A methionine sits in a surface loop of thioredoxin from Campylobacter, at the center of the site considered here. Around it lie further loops, strands and helices that offer a binder both nonpolar side chains and exposed backbone.

The target sequence: MIKKYILLVFAAAMIAGCGNSGFDKHHISLNSPKGVDTHYFPEGRRLKTDGKPYMLFFFGTSCGACVAQAPIVNEIYSEFKDKFGVYGIFGPSLGFDKDIDMVRQHHIDYDVISDKVSVDYFSKAVGGVMGVPAIFVFDGEGNLKKRFIGLTPKATLENEIKLVL

The starting design, a minibinder of 75 residues: SKRVVIQKPPEPYYFPYPFYFIQYEHDELLTEDELKELLEKFKSKLGSDGSYLVIDVDDDGNPTYEKKPPSPLFQ

Modelled complex:
């Protein structure tokens, strides 16, 4: 019900007939001055980035499994970055400066987004996050293809990535 | 059989509440629906003190659990 209601809110904005930027969002990245742009399409519940297939990686503080997951995701980013997007969604924010320190301390190379508005946006777009670490894999048209809840091996992620390339 | 380790966060998080730290022992992942079923059965056994559950699911799908004291593995 909540997923359906959230989609109806987005759909209502699109039905208003405007080239409505309410579904087009810009997110501040801790790693990149360009940030990350998203485009939500209520029909089909699609969330597009730059047109490449991509993953959302949800993680948080005080989470040992997340600490184990992050370097695996970094290897995937290094291997596929020209063909596949990798976006970390970090919560709760420790404050902007501390979030940057966390990213640098853990040597994270992919974009990480941590402001509350953006984290809420992504969480709602995937229908809520029941546990972390969590990885959501999208194709280039913005269709959610696979959900991985809990620490996920690299090979499992790579197999799913290859299916969406 | 599958083994999943589930821990309730020691502090509130603002992802969908409540949410959990989830890890598997042998790369035998559970689906989201399977995890939801386990959580409905066992969430009342979880405290906010860093303790965690080791849940074993047998080949027939029958879960059992053991509660463990806080561990550095989940800190």
């Amino acid at each position: 019900m909540i997923k359906k209601y959230i989609l109806l809110v987005f759909a209502a904005a699109m039905i208003a007939g405007c080239g409505n930027s309410g579904f087009d969002k810009h997110h501040i990245s801790l790693n990149s001055p360009k940030g990350v742009d998203t485009h939500y399409f209520p029909e089909g519940r699609r969330l597009k980035t730059d047109g490449k297939p991509y993953m959302l990686f949800f993680f948080g503080t005080s989470c040992g499994a997340c600490v184990a997951q992050a370097p695996i995701v970094n290897e995937i980013y290094s291997e596929f970055k020209d063909k596949f997007g990798v976006y970390g969604i970090f919560g709760p924010s420790l404050g902007f400066d501390k979030d940057i320190d966390m990213v640098r301390q853990h040597h994270i190379d992919y974009d990480v987004i941590s402001d509350k508005v953006s984290v809420d946006y992504f969480s709602k777009a995937v229908g809520g996050v029941m546990g972390v670490p969590a990885i959501f894999v999208f194709d280039g048209e913005g269709n959610l293809k696979k959900r991985f809840i809990g620490l996920t091996p690299k090979a499992t992620l790579e197999n799913e990535i290859k299916l969406v390339l | 059989s599958k083994r999943v380790v589930i821990q309730k966060p020691p502090e509130p998080y603002y992802f969908p509440y409540p949410f959990y730290f989830i890890q598997y022992e042998h790369d035998e992942l559970l689906t989201e629906d399977e995890l939801k079923e386990l959580l409905e059965k066992f969430k009342s056994k979880l405290g906010s003190d860093g303790s965690y559950l080791v849940i074993d699911v047998d080949d027939d799908g029958n879960p059992t659990y053991e509660k463990k004291p806080p561990s550095p593995l989940f800190q």

All structures and outcomes here come from computation, not measurement.

At the start, the binder's Phe19, Glu32, Leu35 and Lys36 surround that methionine, the target's Met130. Binder Tyr20 and Ile22 make backbone hydrogen bonds to the target, holding the binder's second strand against its loops. Binder Phe15 rests on target Phe58, Gly91, Val119 and Val132. Each round changes the incumbent, the best design so far, and is judged against it.

## Round 1: Leu35 and Lys36

Changing leucine 35 to methionine and lysine 36 to leucine puts the design behind in the prediction. In the incumbent, both helix residues touch the target's Met130, and Leu35 also reaches its Ile149. The variant cannot be placed reliably on the target, so its contacts are unknown and neither substitution can be singled out.

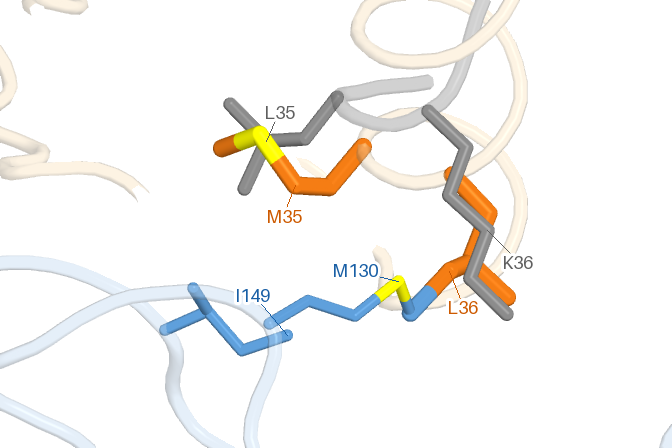
Leucine 35 to methionine and lysine 36 to leucine, with old side chains gray, new ones orange, and target Met130 and Ile149 blue. Dashes in these pictures mark polar contacts in a single prediction; the text follows the consensus of the predictions, so the two can differ.

## Round 2: Asp27 and Leu35

With aspartate 27 to alanine and leucine 35 to glutamine, the design is predicted to bind far more weakly. The binder's loop residue Asp27 normally rests on target Pro153, and Leu35 on target Met130 and Ile149. No dependable complex emerges. A polar amide plausibly suits those greasy side chains poorly, though the alanine may contribute too.

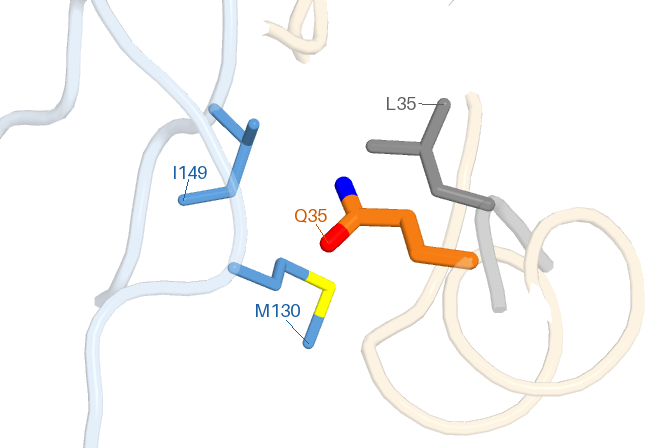
Leucine 35 to glutamine, beside target Met130 and Ile149.

## Round 3: Phe19 and Leu29

Phenylalanine 19 to threonine, with leucine 29 to glutamine, leaves the prediction essentially level, and the incumbent stays. Thr19 keeps target Gly131 and Val132, gives up Met130, and hydrogen-bonds to the Val129 backbone. Gln29 only grazes target Thr152, where leucine packed, and binder Tyr13 loses its hydrogen bond to target Thr61. Gains and losses in these loops may cancel.

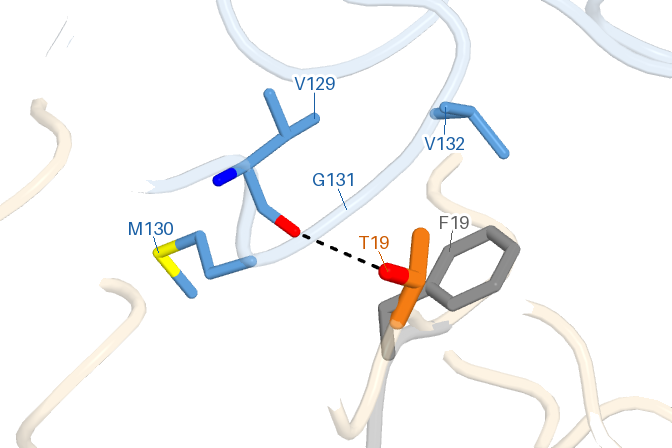
Phenylalanine 19 to threonine, with target Val129, Met130, Gly131 and Val132.

## Round 4: Ile22

The substitution of isoleucine 22 to serine is computed to be unfavorable. Ile22 pairs its backbone with target Val132 and Leu151 while lying against Ile149 and Gly150. The variant's placement is uncertain. Serine could make the same backbone bonds, so the likelier loss is isoleucine's nonpolar bulk or its preference for strands.

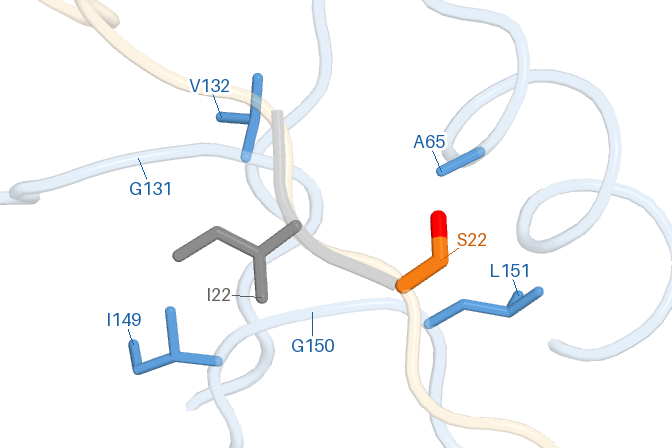
Isoleucine 22 to serine, among target Val132, Ile149, Gly150 and Leu151.

## Round 5: Gln23 and Asp56

Glutamine 23 to methionine, together with aspartate 56 to glutamate, comes out ahead in the prediction. On the second strand, Met23 keeps the contact with target Leu151 and adds Ala65, a nonpolar pair well suited to a flexible, hydrophobic side chain. Binder position 56, on the third strand, has no lasting contact either way. Met23 is thus the likelier cause, although it is not tested alone. Both substitutions are carried forward.

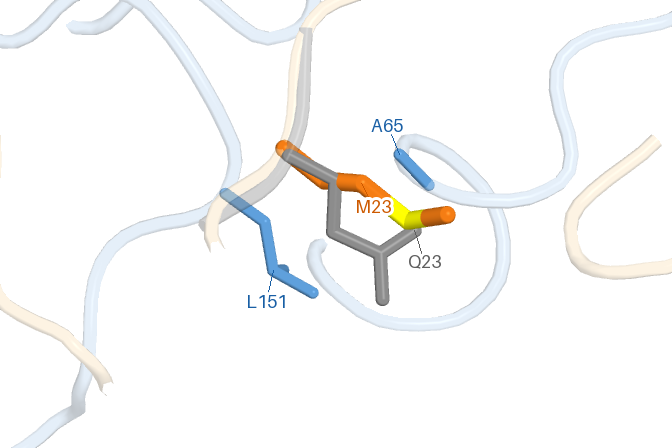
Glutamine 23 to methionine, with target Ala65 and Leu151.

## Round 6: Pro18 and Lys36

On changing proline 18 to methionine and lysine 36 to alanine, the modelled interaction gets weaker. Where Pro18 hardly reached the target, Met18 touches its Val132 and forms a backbone hydrogen bond with its Val129. However, binder Phe19 loses target Gly131 and Val132, and Ala36 scarcely reaches the Met130 that lysine covered. New contacts can apparently cost a neighbor its own.

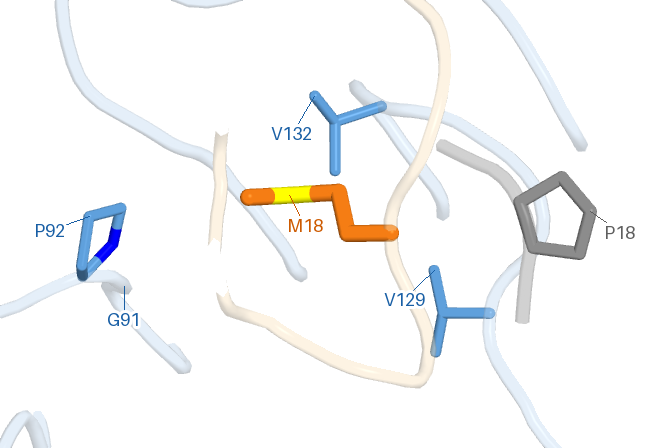
Proline 18 to methionine near target Val129 and Val132, with the old binder laid onto the new pose.

## Round 7: Val5 and Phe19

A design carrying valine 5 to isoleucine and phenylalanine 19 to tyrosine is more likely to bind, by the model. Binder position 5, in the first strand, makes no steady contact before or after. The ring at 19 keeps target Val132 and trades Gly131 for Met130, while binder Pro16 gains target Ser123. Aromatic rings generally pack well on methionine, which may explain the gain, but Ile5 could also help the fold. Both join the incumbent.

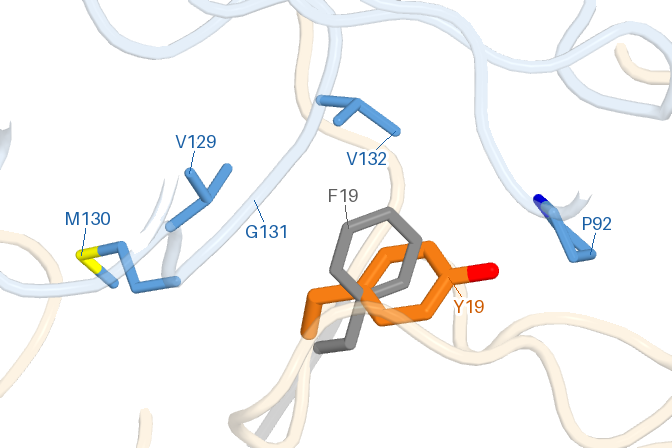
Phenylalanine 19 to tyrosine, beside target Met130, Gly131 and Val132.

## Round 8: Asp27

Aspartate 27 to valine comes out behind in the prediction. The loop's contact with target Pro153 disappears, although binder Tyr14 picks up target Pro92. Valine is more hydrophobic, but its branched side chain may fit this loop's shape less well than aspartate, which is common in turns.

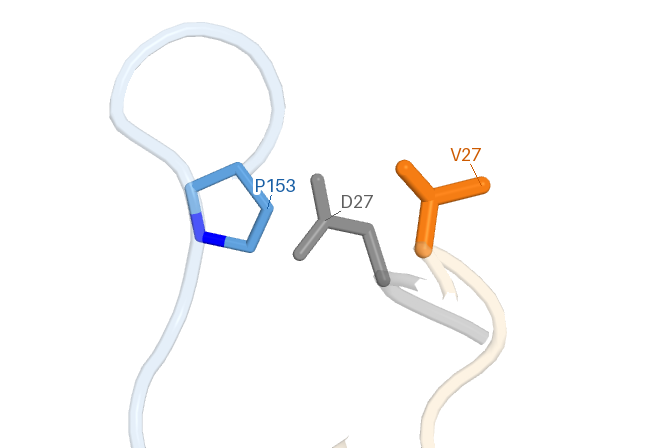
Aspartate 27 to valine, with target Pro153.

## Round 9: Tyr20 and Ile22

Weaker binding is predicted for tyrosine 20 to alanine combined with isoleucine 22 to valine. Ala20 retains the backbone bond to target Val132 but loses the one to Met130. Val22 keeps its backbone bonds yet no longer reaches target Ile149. New contacts from binder Tyr14 to target Pro92 and from binder Leu39 to target Met130 seem not to compensate. Either shortened side chain could be responsible.

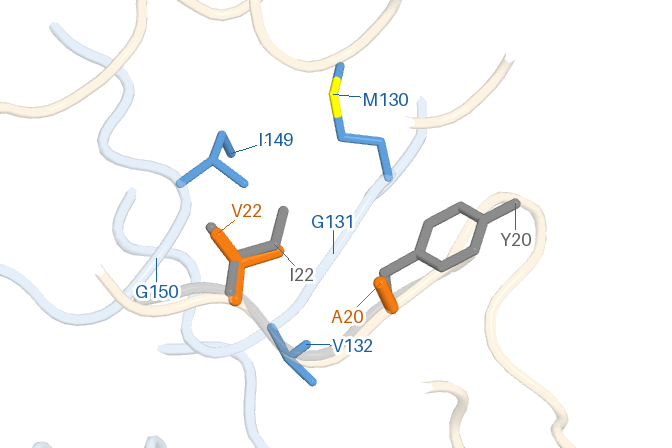
Isoleucine 22 to valine and tyrosine 20 to alanine, with target Met130, Val132, Ile149 and Gly150.

## Round 10: Leu35

Changing leucine 35 to phenylalanine is computed to be strongly unfavorable. The ring touches the same target residues, Met130 and Ile149, and binder Ile22 even gains target Gly131, so the contacts do not explain the drop. Perhaps a rigid ring is too bulky where this helix meets the target.

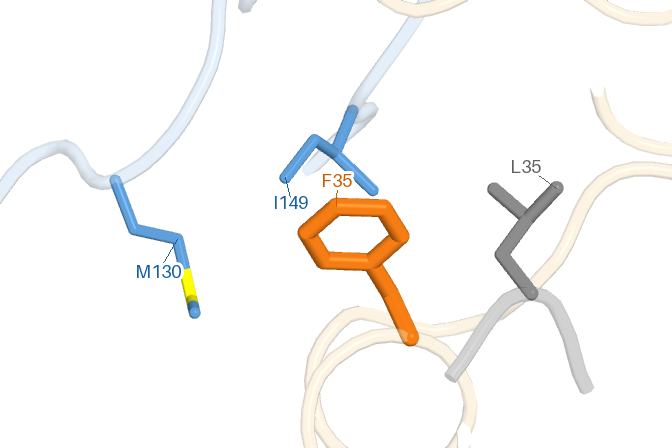
Leucine 35 to phenylalanine, against target Met130 and Ile149.

## Round 11: Phe21 and Glu32

With phenylalanine 21 to glutamine and glutamate 32 to asparagine, the modelled interaction gets much weaker. Phe21 covers target Ser62, Cys63 and Val132; glutamine keeps only Cys63 and adds a hydrogen bond to the Gly64 backbone. On the helix, the shorter, neutral Asn32 loses the salt bridge to target Arg147 and only brushes Met130, which binder Leu39 now touches. Aromatic packing and a charge pair vanish together, so their costs cannot be separated.

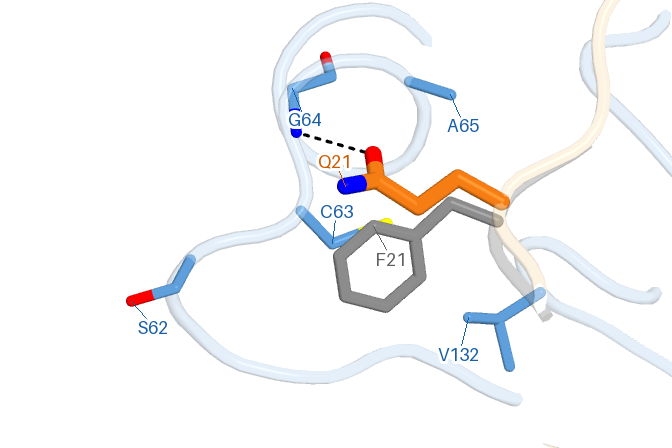
Phenylalanine 21 to glutamine, with target Ser62, Cys63, Gly64 and Val132.

## Round 12: Leu29

Leucine 29 to tyrosine makes the design far less likely to bind, by the model. In the incumbent, Leu29 lies against target Phe148 and Thr152. Tyrosine leaves both for target Pro153, which binder Asp27 then loses. The large ring appears to displace its neighbor in the loop.

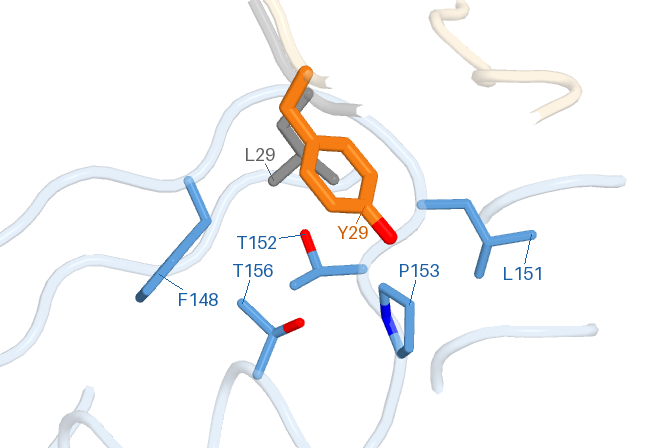
Leucine 29 to tyrosine, near target Phe148, Thr152 and Pro153.

## Round 13: Tyr13 and Tyr20

The pairing of tyrosine 13 to lysine with tyrosine 20 to serine falls far behind in the prediction. In the incumbent, Tyr13 rests on target Pro92, and Tyr20 bonds to the backbone of target Met130 and Val132. The variant has no trustworthy bound arrangement. As in round 9, removing the ring at 20 may unsettle the loop, but neither round isolates that change.

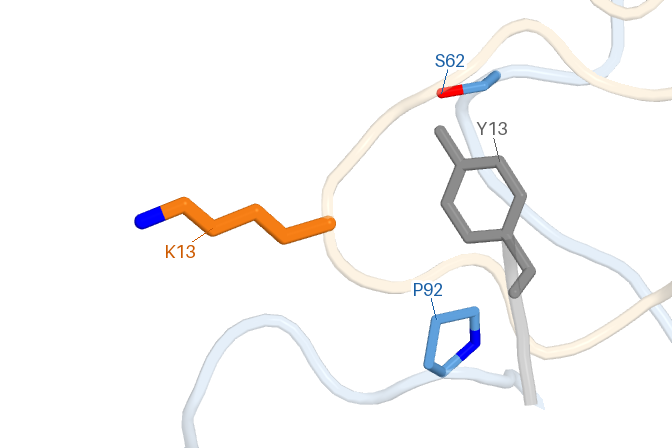
Tyrosine 13 to lysine near target Ser62 and Pro92, with the variant laid onto the earlier design's pose.

## Round 14: Tyr24

After the single change of tyrosine 24 to phenylalanine, the design is predicted to bind much more weakly. Tyr24, on the second strand, lies against target Ile149 and Gly150 and hydrogen-bonds to the Ile149 backbone. The variant cannot be positioned with confidence. Since only a hydroxyl is removed, that hydrogen bond is probably an important anchor.

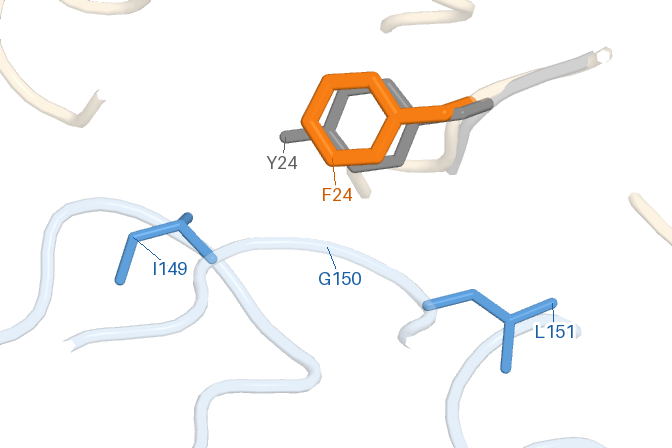
Tyrosine 24 to phenylalanine, with target Ile149, Gly150 and Leu151.

## Round 15: Leu29

Leucine 29 to proline weakens the modelled interaction. Pro29 keeps target Thr152 but loses Phe148; binder Tyr13 also leaves target Pro92, and binder Asp27 leaves target Pro153. Both proline and tyrosine at 29 disturb Asp27, whereas the tolerated glutamine variant of round 3 does not. Preserving the loop's shape may therefore matter more than leucine's own contacts.

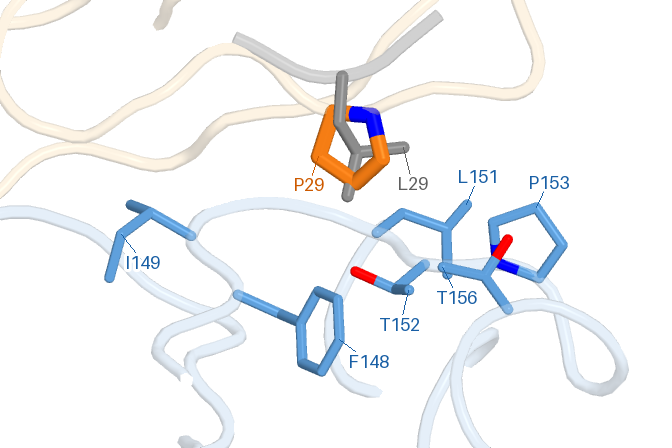
Leucine 29 to proline, beside target Phe148, Thr152 and Pro153.

## Round 16: Pro16

With proline 16 to histidine, the design is predicted to bind far more tightly, and it becomes the incumbent. His16 keeps proline's contacts with Asp120 and Ser123 on a target helix and extends to Lys124. Nearby, binder Glu11 and Tyr14 take over target Pro92 from Tyr13, and Tyr14 also meets target Gly91. A polar ring plausibly suits this polar helix face, and removing proline may let the loop settle differently.

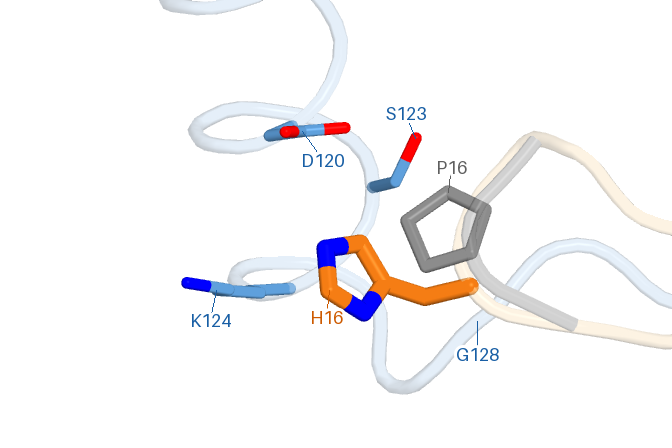
Proline 16 to histidine, with target Asp120, Ser123, Lys124 and Gly128.

## The resulting design

The best design overall: SKRVIIQKPPEPYYFHYPYYFIMYEHDELLTEDELKELLEKFKSKLGSDGSYLVIEVDDDGNPTYEKKPPSPLFQ

It carries valine 5 to isoleucine, proline 16 to histidine, phenylalanine 19 to tyrosine, glutamine 23 to methionine and aspartate 56 to glutamate. It comes out far ahead of the start in the prediction, with a confidently modelled interface.

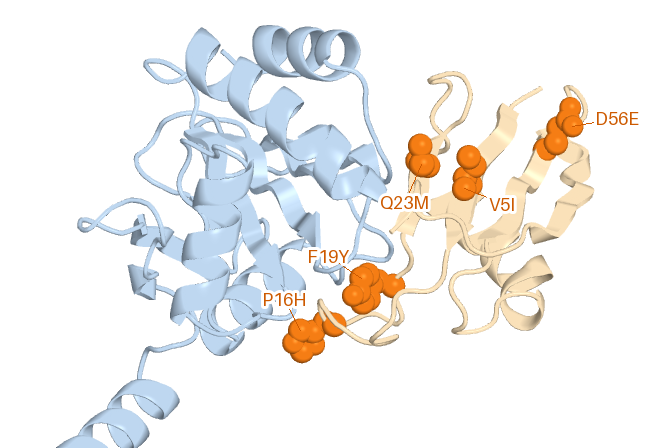
The whole final complex, with the target pale blue, the binder pale orange, and side chains that differ from the start as orange spheres.

## What this target wants

The predictions favor a binder whose segment from 20 to 24 hydrogen-bonds to the backbone of target Met130, Val132, Ile149 and Leu151. Within it they prefer isoleucine at 22 and tyrosine, with its hydroxyl, at 24. Paired substitutions also suggest aromatic rings at 19, 20 and 21, and methionine at 23 to span target Ala65 and Leu151.

Around target Met130, the favored helix has leucine at 35 and, less certainly, lysine at 36 and glutamate at 32 facing target Arg147. In the binder's loops, the predictions strongly prefer histidine to proline at 16, against target Asp120, Ser123 and Lys124, and they favor keeping Asp27 on target Pro153, with leucine at 29. Binder Phe15 sits on a nonpolar patch in both the starting and final designs but is never varied.

They disfavor shrinking position 22, removing the hydroxyl at 24, placing valine at 27 or proline at 29, and putting large rings at 29 or 35. Extra hydrophobic bulk is not enough in these models: a side chain seems to help when it fits its own patch and leaves the binder's anchoring contacts in place.